Fitting a nanobody to Immunity protein 10

The site on Immunity protein 10, a protein from Pseudomonadota, posed a mixed chemical problem. Its strands and neighbouring loops displayed aromatic and aliphatic side chains among acidic ones, so a binder had to cover greasy surface while accommodating carboxylates that are costly to strip of water. The binder was a nanobody of 118 residues. All structures and outcomes described here were computed, and none was measured.

Target sequence: MKLEFIANDVNYFFEDGIHILGFADNANEPQEYVIFERSIEFDEQDRKLGQDTYFVEVCADGSAGYGGIRLVSFLAGTLKIEFEEDAKWCGELSFIQIDIQLIKDYGRIKDWLLAIFSKTDTLVEFESGKLL

Starting nanobody sequence: QVQLQESGGGLVQAGGSLRLSCAASGTIFTIYSMGWYRQAPGKERELVAGITNRGIPKYADSVKSRFTISRDNAKNTVYLQMNSLKPEDTAVYYCAARSVFRSDIIYWGQGTQVTVSS

Co-folded model of the target and the binder:
């Protein structure tokens, strides 16, 4: 299963030790969206439960859970998310593509994605080899 | 746009308890962090308790062991259980909501009066 949409709104904030990054088709009346969250601290119970990683929510009727993304690719204004085949929470969802070419700030979105995914098993891919 | 309606306020003797409720409508409740603020006469509105979209609570120091915030996503409702009430807790209490996608905007309810008598 694939989810594809245009994100007209991207929002990031850091509050109470949690990085929160959201992509939505319409921030005021979202129908298609993805939310990523990453805590800066984890306790022993988080580690025992496999919750010492990022959290993902996909649409209101979609899936939500911890971890399970193999690759995040942000190239040419397109964000691609590939799930692990054995990811438990995402059901039949295997791939998300979000077109954010209307978003002006590639560098800030890159930094926000790193705040979510750094020091995890998720591979992160950005435009390579160019000085901008 | 989210719409918020508070209930559960009233008059209570010091040491008593009240439970405030805030019903949300008009949107997807699970993308909102929720909060309770209060405003006493002549004072600025202050945060009492907040709860993230995932259910992580926080509290002002003045209420921390006495108040409990919770949310029920199936009922689109946030609660504030207020125990060991003191006269200084007297205020209008406002429900507040903030979307993950519009963290620069706070939506407010109409408020409910809480009066704690000695």
């Amino acid at each position: 299963m694939k989810l594809e949409f245009i994100a007209n709104d991207v929002n990031y904030f850091f509050e109470d030790g949690i990085h929160i990054l959201g992509f939505a088709d319409n921030a005021n009346e979202p129908q298609e969206y993805v939310i990523f969250e990453r805590s800066i601290e984890f306790d022993e119970q988080d580690r025992k439960l496999g919750q010492d990683t990022y959290f993902v929510e996909v649409c209101a009727d979609g899936s939500a859970g911890y971890g399970g993304i193999r690759l995040v690719s942000f190239l040419a204004g397109t964000l691609k998310i590939e799930f692990e085949e054995d990811a438990k929470w995402c059901g039949e969802l295997s791939f998300i593509q979000i077109d954010i070419q209307l978003i002006k700030d590639y560098g800030r979105i890159k930094d926000w994605l790193l705040a979510i995914f750094s020091k995890t098993d998720t591979l992160v891919e950005f435009e390579s080899g160019k000085l901008l | 746009q989210v719409q918020l309606q508070e209930s559960g306020g009233g008059l209570v003797q010091a040491g008593g308890s009240l439970r405030l409720s805030c019903a949300a409508s008009g949107t997807i409740f699970t993308i909102y962090s929720m909060g309770w603020y209060r405003q006493a006469p002549g004072k600025e509105r202050e945060l009492v308790a907040g709860i993230t979209n995932r259910g992580i609570p926080k509290y002002a120091d003045s209420v921390k062991s006495r108040f409990t915030i919770s949310r029920d996503n199936a009922k689109n409702t946030v609660y504030l259980q207020m125990n060991s009430l003191k006269p200084e807790d007297t205020a209008v209490y406002y429900c507040a909501a903030r979307s993950v996608f519009r963290s620069d905007i706070i939506y407010w309810g109409q408020g409910t009066q809480v009066t704690v008598s000695s």

Numbering runs sequentially along each chain and follows no antibody scheme. Every substitution was in the binder, and each variant was compared with its parent, the best design up to that point.

In the starting model, binder CDR3 laid V100 against target I20 and I35, and F101 against a patch spanning target G22 to I35. Binder I28 and I31, in CDR1, met the same region around target P30. Binder R54, K58 and R98 formed salt bridges with target E37, D16 and E15, respectively.

S103T, applied to the starting design, yielded a binder predicted to be equivalent to the parent. This CDR3 serine had hydrogen-bonded to target N11 and rested against target F13. Threonine kept only the F13 contact, while binder V100 also reached that ring. The hydrogen bond appeared dispensable, or at least replaceable by packing. The parent was retained.

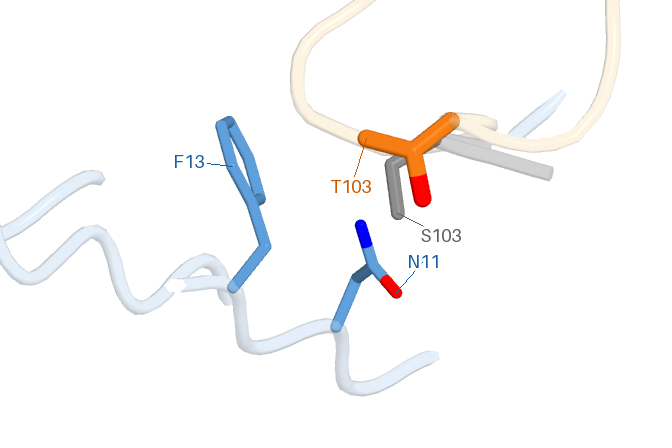
S103T beside target N11 and F13, with the old side chain in gray, the new one in orange and target residues in blue. Throughout, dashed lines are the polar contacts of just the one model drawn; the text follows the consensus of the predictions, so the two can differ.

The next substitution was R98E, and its predicted effect was a looser hold on the target. The CDR3 arginine had paired with target E15, whereas glutamate placed a negative charge beside that carboxylate. Exchanging attraction for repulsion probably explained the decline, and the variant was dropped.

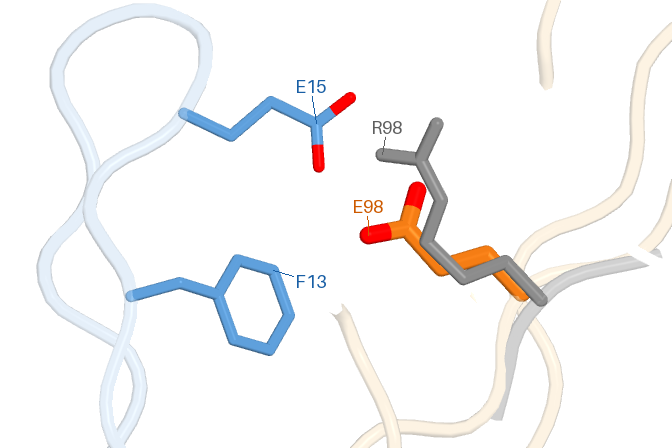
R98E with target F13 and E15.

The variant combining T30R, I31L and F101V was predicted to bind far less tightly than the parent. In CDR1, binder T30 had only grazed target Y33 and E57, while I31 had lain against target P30, Y33 and I35. Binder F101 had covered those residues along with target G22, F23, A24 and A27. The variant had no reliable docked arrangement, so its contacts could not be read. Loss of the broad ring was a plausible cause, although the substitutions were not separated.

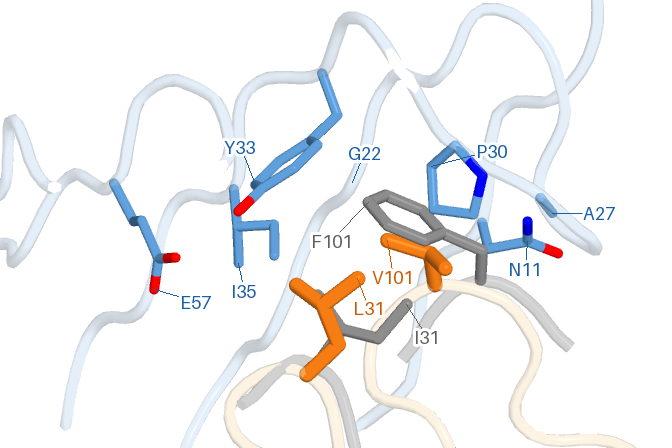
F101V and I31L with target N11, G22, A27, P30, Y33, I35 and E57.

For this binder, R54K, F101M and R102L together severely hindered predicted binding. In CDR2, R54 had formed its salt bridge with target E37, leaned on target F55 and hydrogen-bonded to target Y66. Binder R102 had touched target A27 and hydrogen-bonded to target N28. Lysine keeps arginine's charge without its flat guanidinium group, and methionine keeps phenylalanine's greasiness without its rigid ring. Either loss might have mattered, but no trustworthy complex emerged and no single substitution could be blamed.

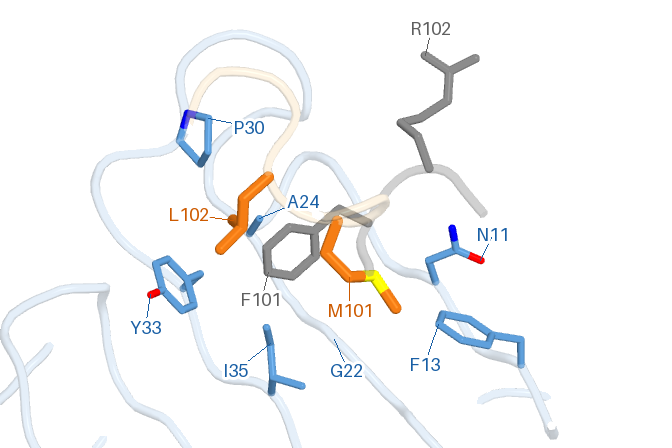
F101M and R102L with target N11, F13, G22, A24, P30, Y33 and I35.

With S103P, binding was expected to be comparable to the parent's. Proline gave up the hydrogen bond to target N11 but packed against both N11 and target F13. Elsewhere, binder R54 gained a hydrogen bond to target S39, and binder I28 left target P30. As with threonine, a compact side chain seemed sufficient here. The starting design remained the parent.

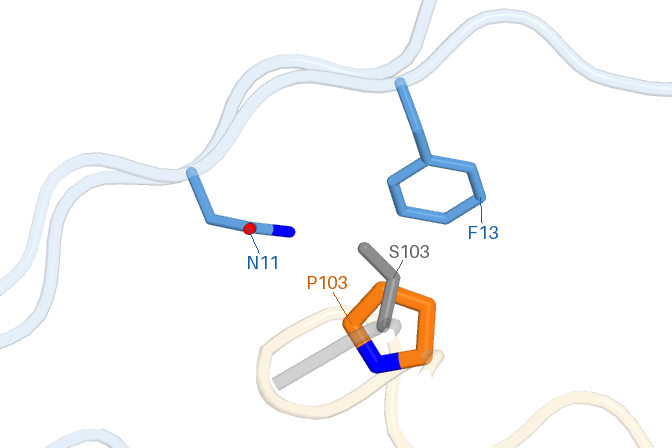
S103P with target N11 and F13.

According to the prediction, the S99T variant bound worse than the parent. Both side chains at this CDR3 position merely brushed target A27, but binder I28 lost its contact with target P30 and binder N53 lost its hydrogen bond to target E37. The added methyl group may have nudged the loops, an indirect cost that the local contact did not reveal.

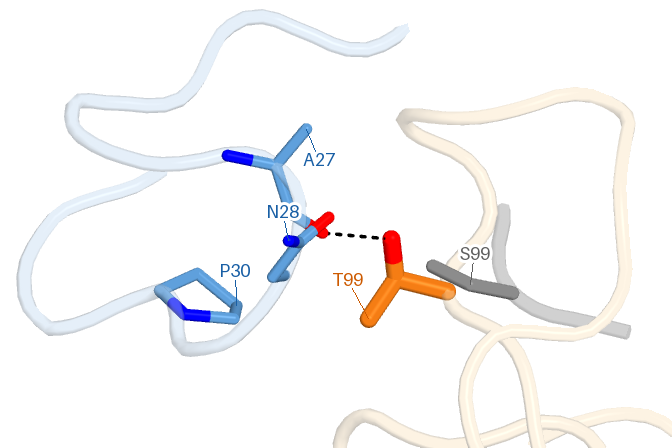
S99T with target A27, N28 and P30.

Y107R yielded a much looser binder in the model. The tyrosine, at the end of CDR3, had scarcely reached target N28, and arginine made no lasting contact. These contacts did not explain so large a decline. The ring may have supported the loop from within the nanobody, and it was kept.

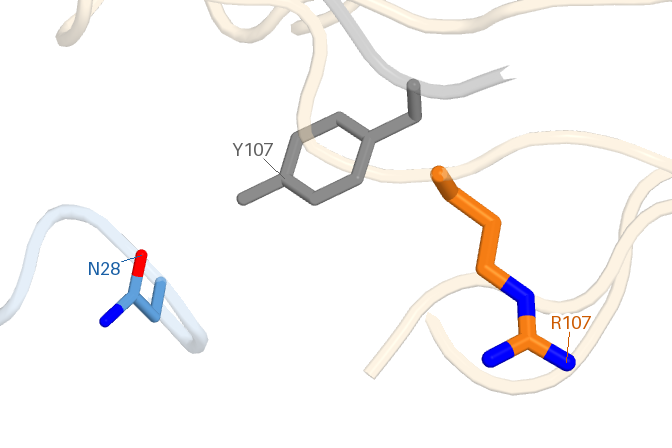
Y107R with target N28.

Then came N53D, whose predicted effect was a tighter hold. The CDR2 asparagine had hydrogen-bonded to target E37, while aspartate sat near the like charges of target E37 and E57, which would ordinarily be unfavourable. Neighbouring binder R54 gained a hydrogen bond to target S39, but that bond had also appeared with S103P without a net benefit. The contacts therefore left the improvement largely unexplained. The N53D variant became the parent.

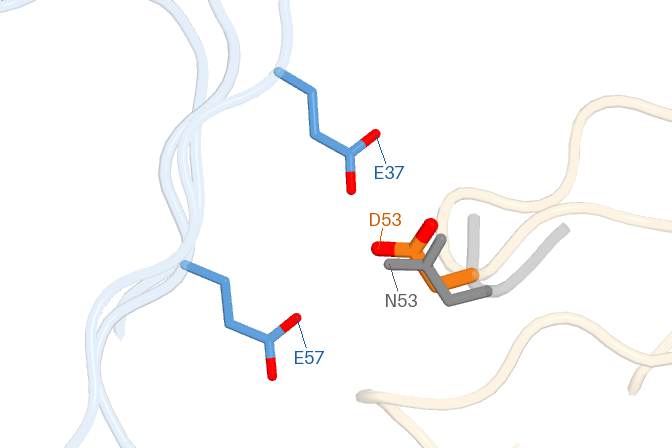
N53D with target E37 and E57.

The R102I variant was predicted to bind about as tightly as this new parent. Isoleucine replaced the hydrogen bond to target N28 with packing and kept the contact with target A27. This CDR3 position apparently did not require a charge, but with no clear gain the arginine stayed.

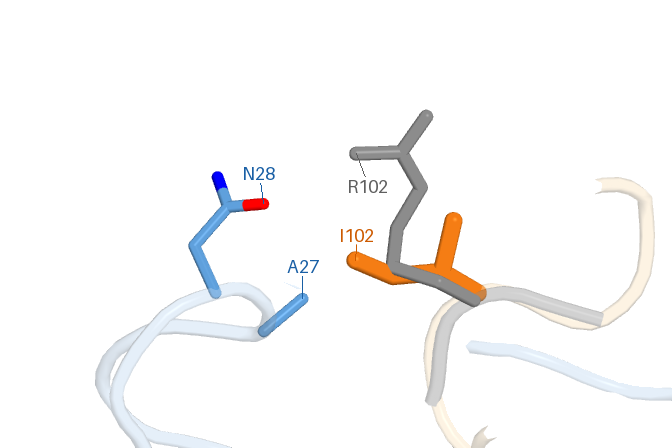
R102I with target A27 and N28.

Together, T30G, S33Y and R98Y helped predicted binding. Binder Y98 exchanged the salt bridge to target E15 for a hydrogen bond and also lay against target F13, as suits an aromatic ring tipped with a hydroxyl. Binder T30 had hydrogen-bonded to target E57 in the parent, whereas glycine only skimmed target Y33 and I35, and adjacent binder F29 now packed against target Y33. Binder position 33, in CDR1, had no persistent target contact before or after. The credit could not be divided among the substitutions, and all three were carried into the next parent.

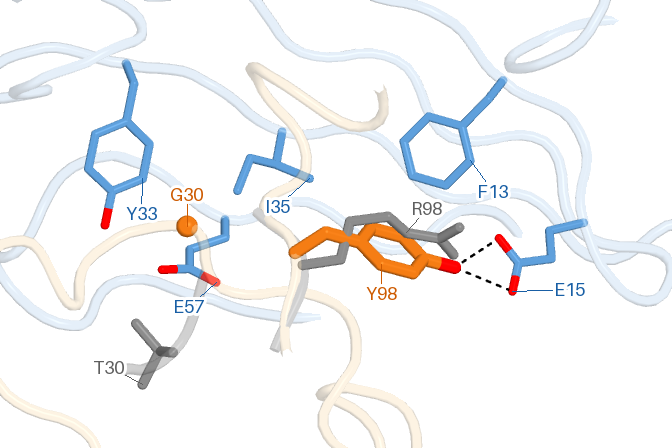
R98Y and T30G with target F13, E15, Y33, I35 and E57.

With G30N, Y98F and S99K, binding was expected to be much poorer. Binder N30 packed against target Y33 and hydrogen-bonded to it, but binder F29 lost that ring and binder T27 left target P30. Binder F98 retained target F13 while lacking the hydroxyl for target E15. Position 99 made only glancing contact, with target F13 as serine and target N28 as lysine, and binder K58 gained packing against target D16. Disturbed CDR1 packing, the missing hydroxyl and the bulkier residue at 99 were all possible causes.

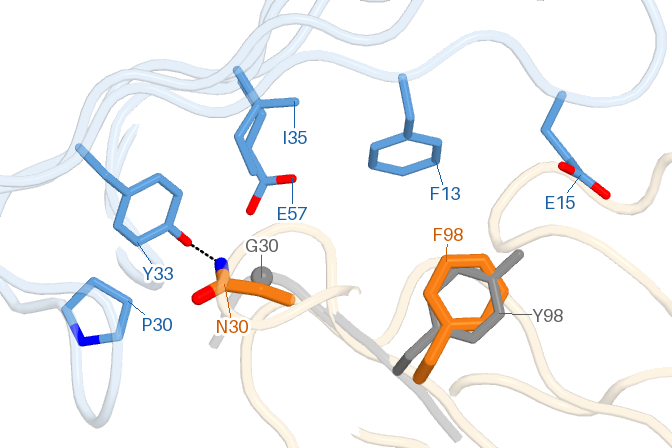
G30N and Y98F with target F13, E15, P30, Y33, I35 and E57.

According to the prediction, the variant carrying Y33Q, D53M and S99R bound far worse than the parent. Binder Y33 and S99 had made little or no target contact, and D53 had sat by target E37 and E57. The variant could not be placed on the target with confidence, leaving the cause unresolved. It was consistent with the earlier declines when binder S99 was enlarged, although only S99T tested that alone.

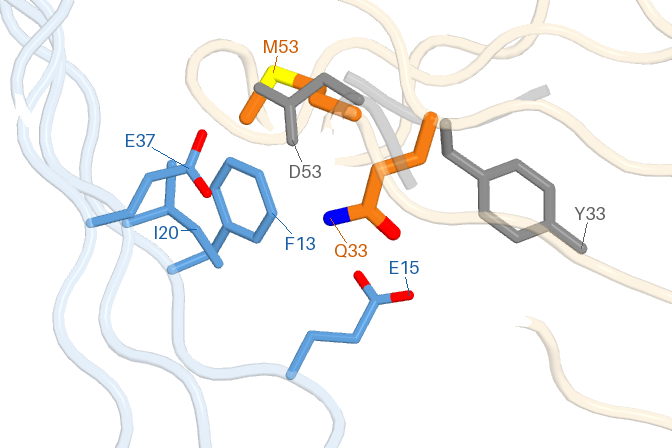
D53M and Y33Q, with the variant overlaid on the earlier design's pose, beside target F13, E15, I20 and E37.

R54L on its own yielded a far looser predicted binder, with no dependable binding geometry. The arginine had joined a salt bridge to target E37 with packing against target F55 and hydrogen bonds to target S39 and Y66. Leucine could offer only nonpolar contact, which suggested that this part of the target needed a long, charged hydrogen-bond donor.

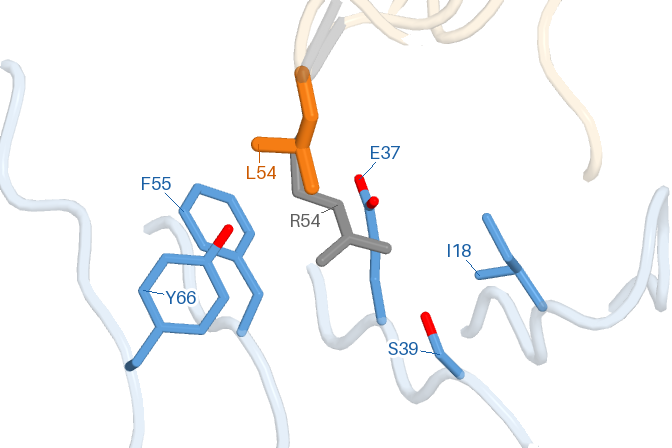
R54L, with the variant overlaid on the earlier design's pose, beside target I18, E37, S39, F55 and Y66.

The next substitution, Y98P, was predicted to loosen the hold greatly. Proline lost the contacts with target F13 and E15, and the nanobody shifted. Binder T27, F29 and Y32 left target P30, A60 and E37, respectively. New contacts, including binder Y32 against target E15 and a salt bridge from binder R102 to target D9, evidently did not compensate. Proline also restricts the backbone and may have reshaped CDR3.

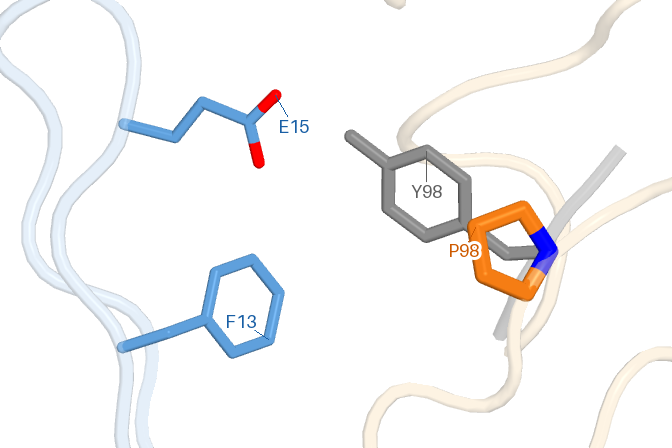
Y98P with target F13 and E15.

The G30E variant was modelled as binding far less tightly than the parent. Glycine had lightly touched target Y33 and I35, while glutamate found no stable partner. Binder T27 lost target P30 and binder F29 lost target Y33 and A60, although binder K58 gained packing against target D16. The resemblance to the variant containing G30N suggested that glycine let CDR1 settle against the target. A new negative charge near an acidic surface may have added to the cost.

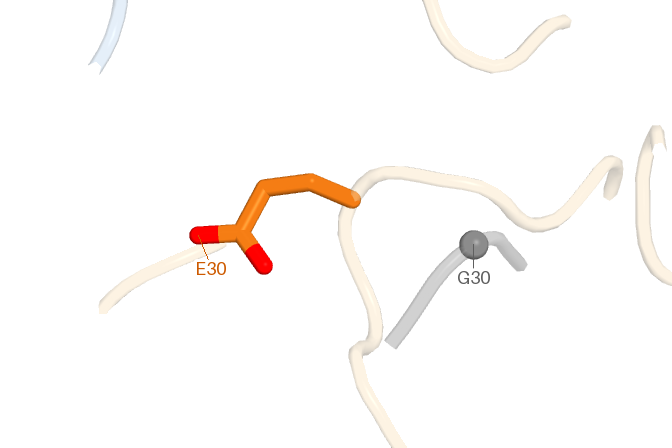
G30E, with the old binder overlaid on the new pose and no target residue near enough to be drawn.

For this binder, F101L strongly hindered predicted binding and left no credible complex. The ring had spanned target G22, A24, A27, P30, Y33 and I35. Leucine is also hydrophobic but is smaller and not flat, so shape and area probably mattered. This single substitution supported the suspicion raised by the combinations containing valine and methionine.

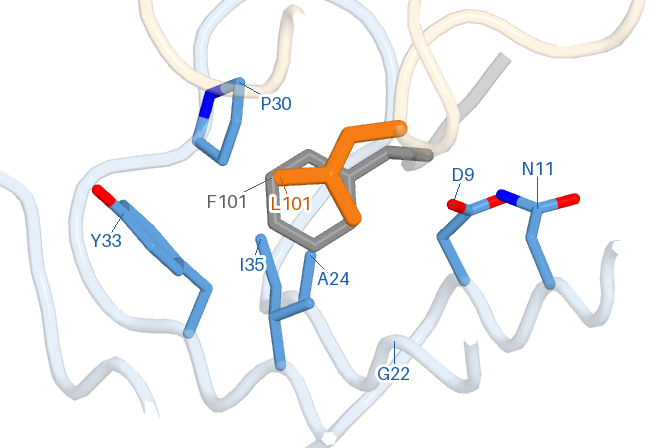
F101L with target D9, N11, G22, A24, P30, Y33 and I35.

With T27R, D53R and I56V, binding was expected to be comparable to the parent's. Binder R53 formed salt bridges with target E37 and E57 and lay against target I35. Binder position 27 traded packing on target P30 for a faint touch of target E29, and position 56 lost its marginal contact with target I18. Binder I28 and I31 gained target P30, and binder Y33 replaced binder Y32 against target F13, while binder F29 lost target Y33 and A60. Gains and losses may have cancelled, and the parent was retained.

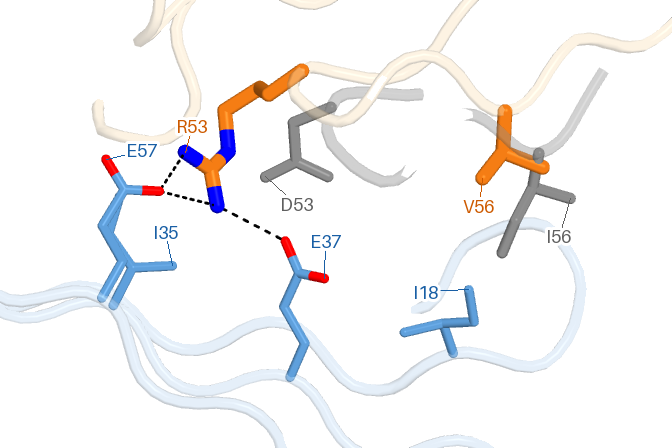
D53R and I56V with target I18, I35, E37 and E57.

The best design overall thus carried T30G, S33Y, N53D and R98Y. It was predicted to bind better than the starting nanobody, with a confidently modelled interface.

Final nanobody sequence: QVQLQESGGGLVQAGGSLRLSCAASGTIFGIYYMGWYRQAPGKERELVAGITDRGIPKYADSVKSRFTISRDNAKNTVYLQMNSLKPEDTAVYYCAAYSVFRSDIIYWGQGTQVTVSS

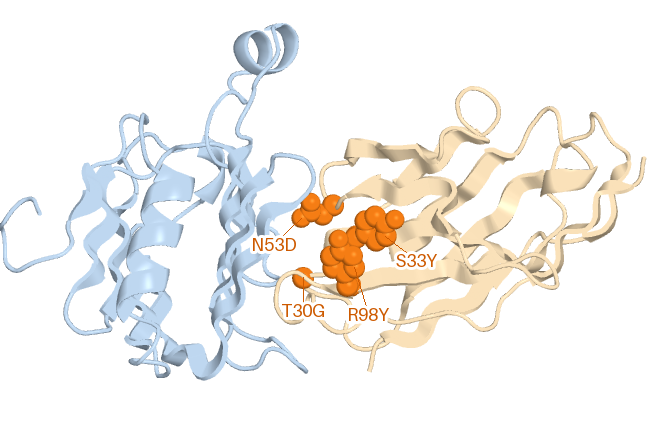
The whole final complex, with the target in pale blue, the binder in pale orange and side chains differing from the start as orange spheres.

Taken together, the predictions favoured phenylalanine at binder position 101 over the patch around target P30, Y33 and I35, and arginine at 54 among target E37, S39, F55 and Y66. At 98 they favoured a side chain able to donate a hydrogen bond to target E15, with the tyrosine of the best design also reaching target F13. They favoured small residues at 30 and 99, apparently to preserve loop packing, and tyrosine at 107. Binder F29, Y32, K58 and V100 also contributed contacts but were never varied.

Positions 102 and 103 tolerated nonpolar replacements. At 53, aspartate was preferred to asparagine despite its acidic neighbours, and arginine was tolerated in combination, so charge alone was a poor guide there. The predictions argued against aliphatic replacements at 54 or 101, glutamate at 30 or 98, proline at 98, and assuming that a residue with little target contact was free to change.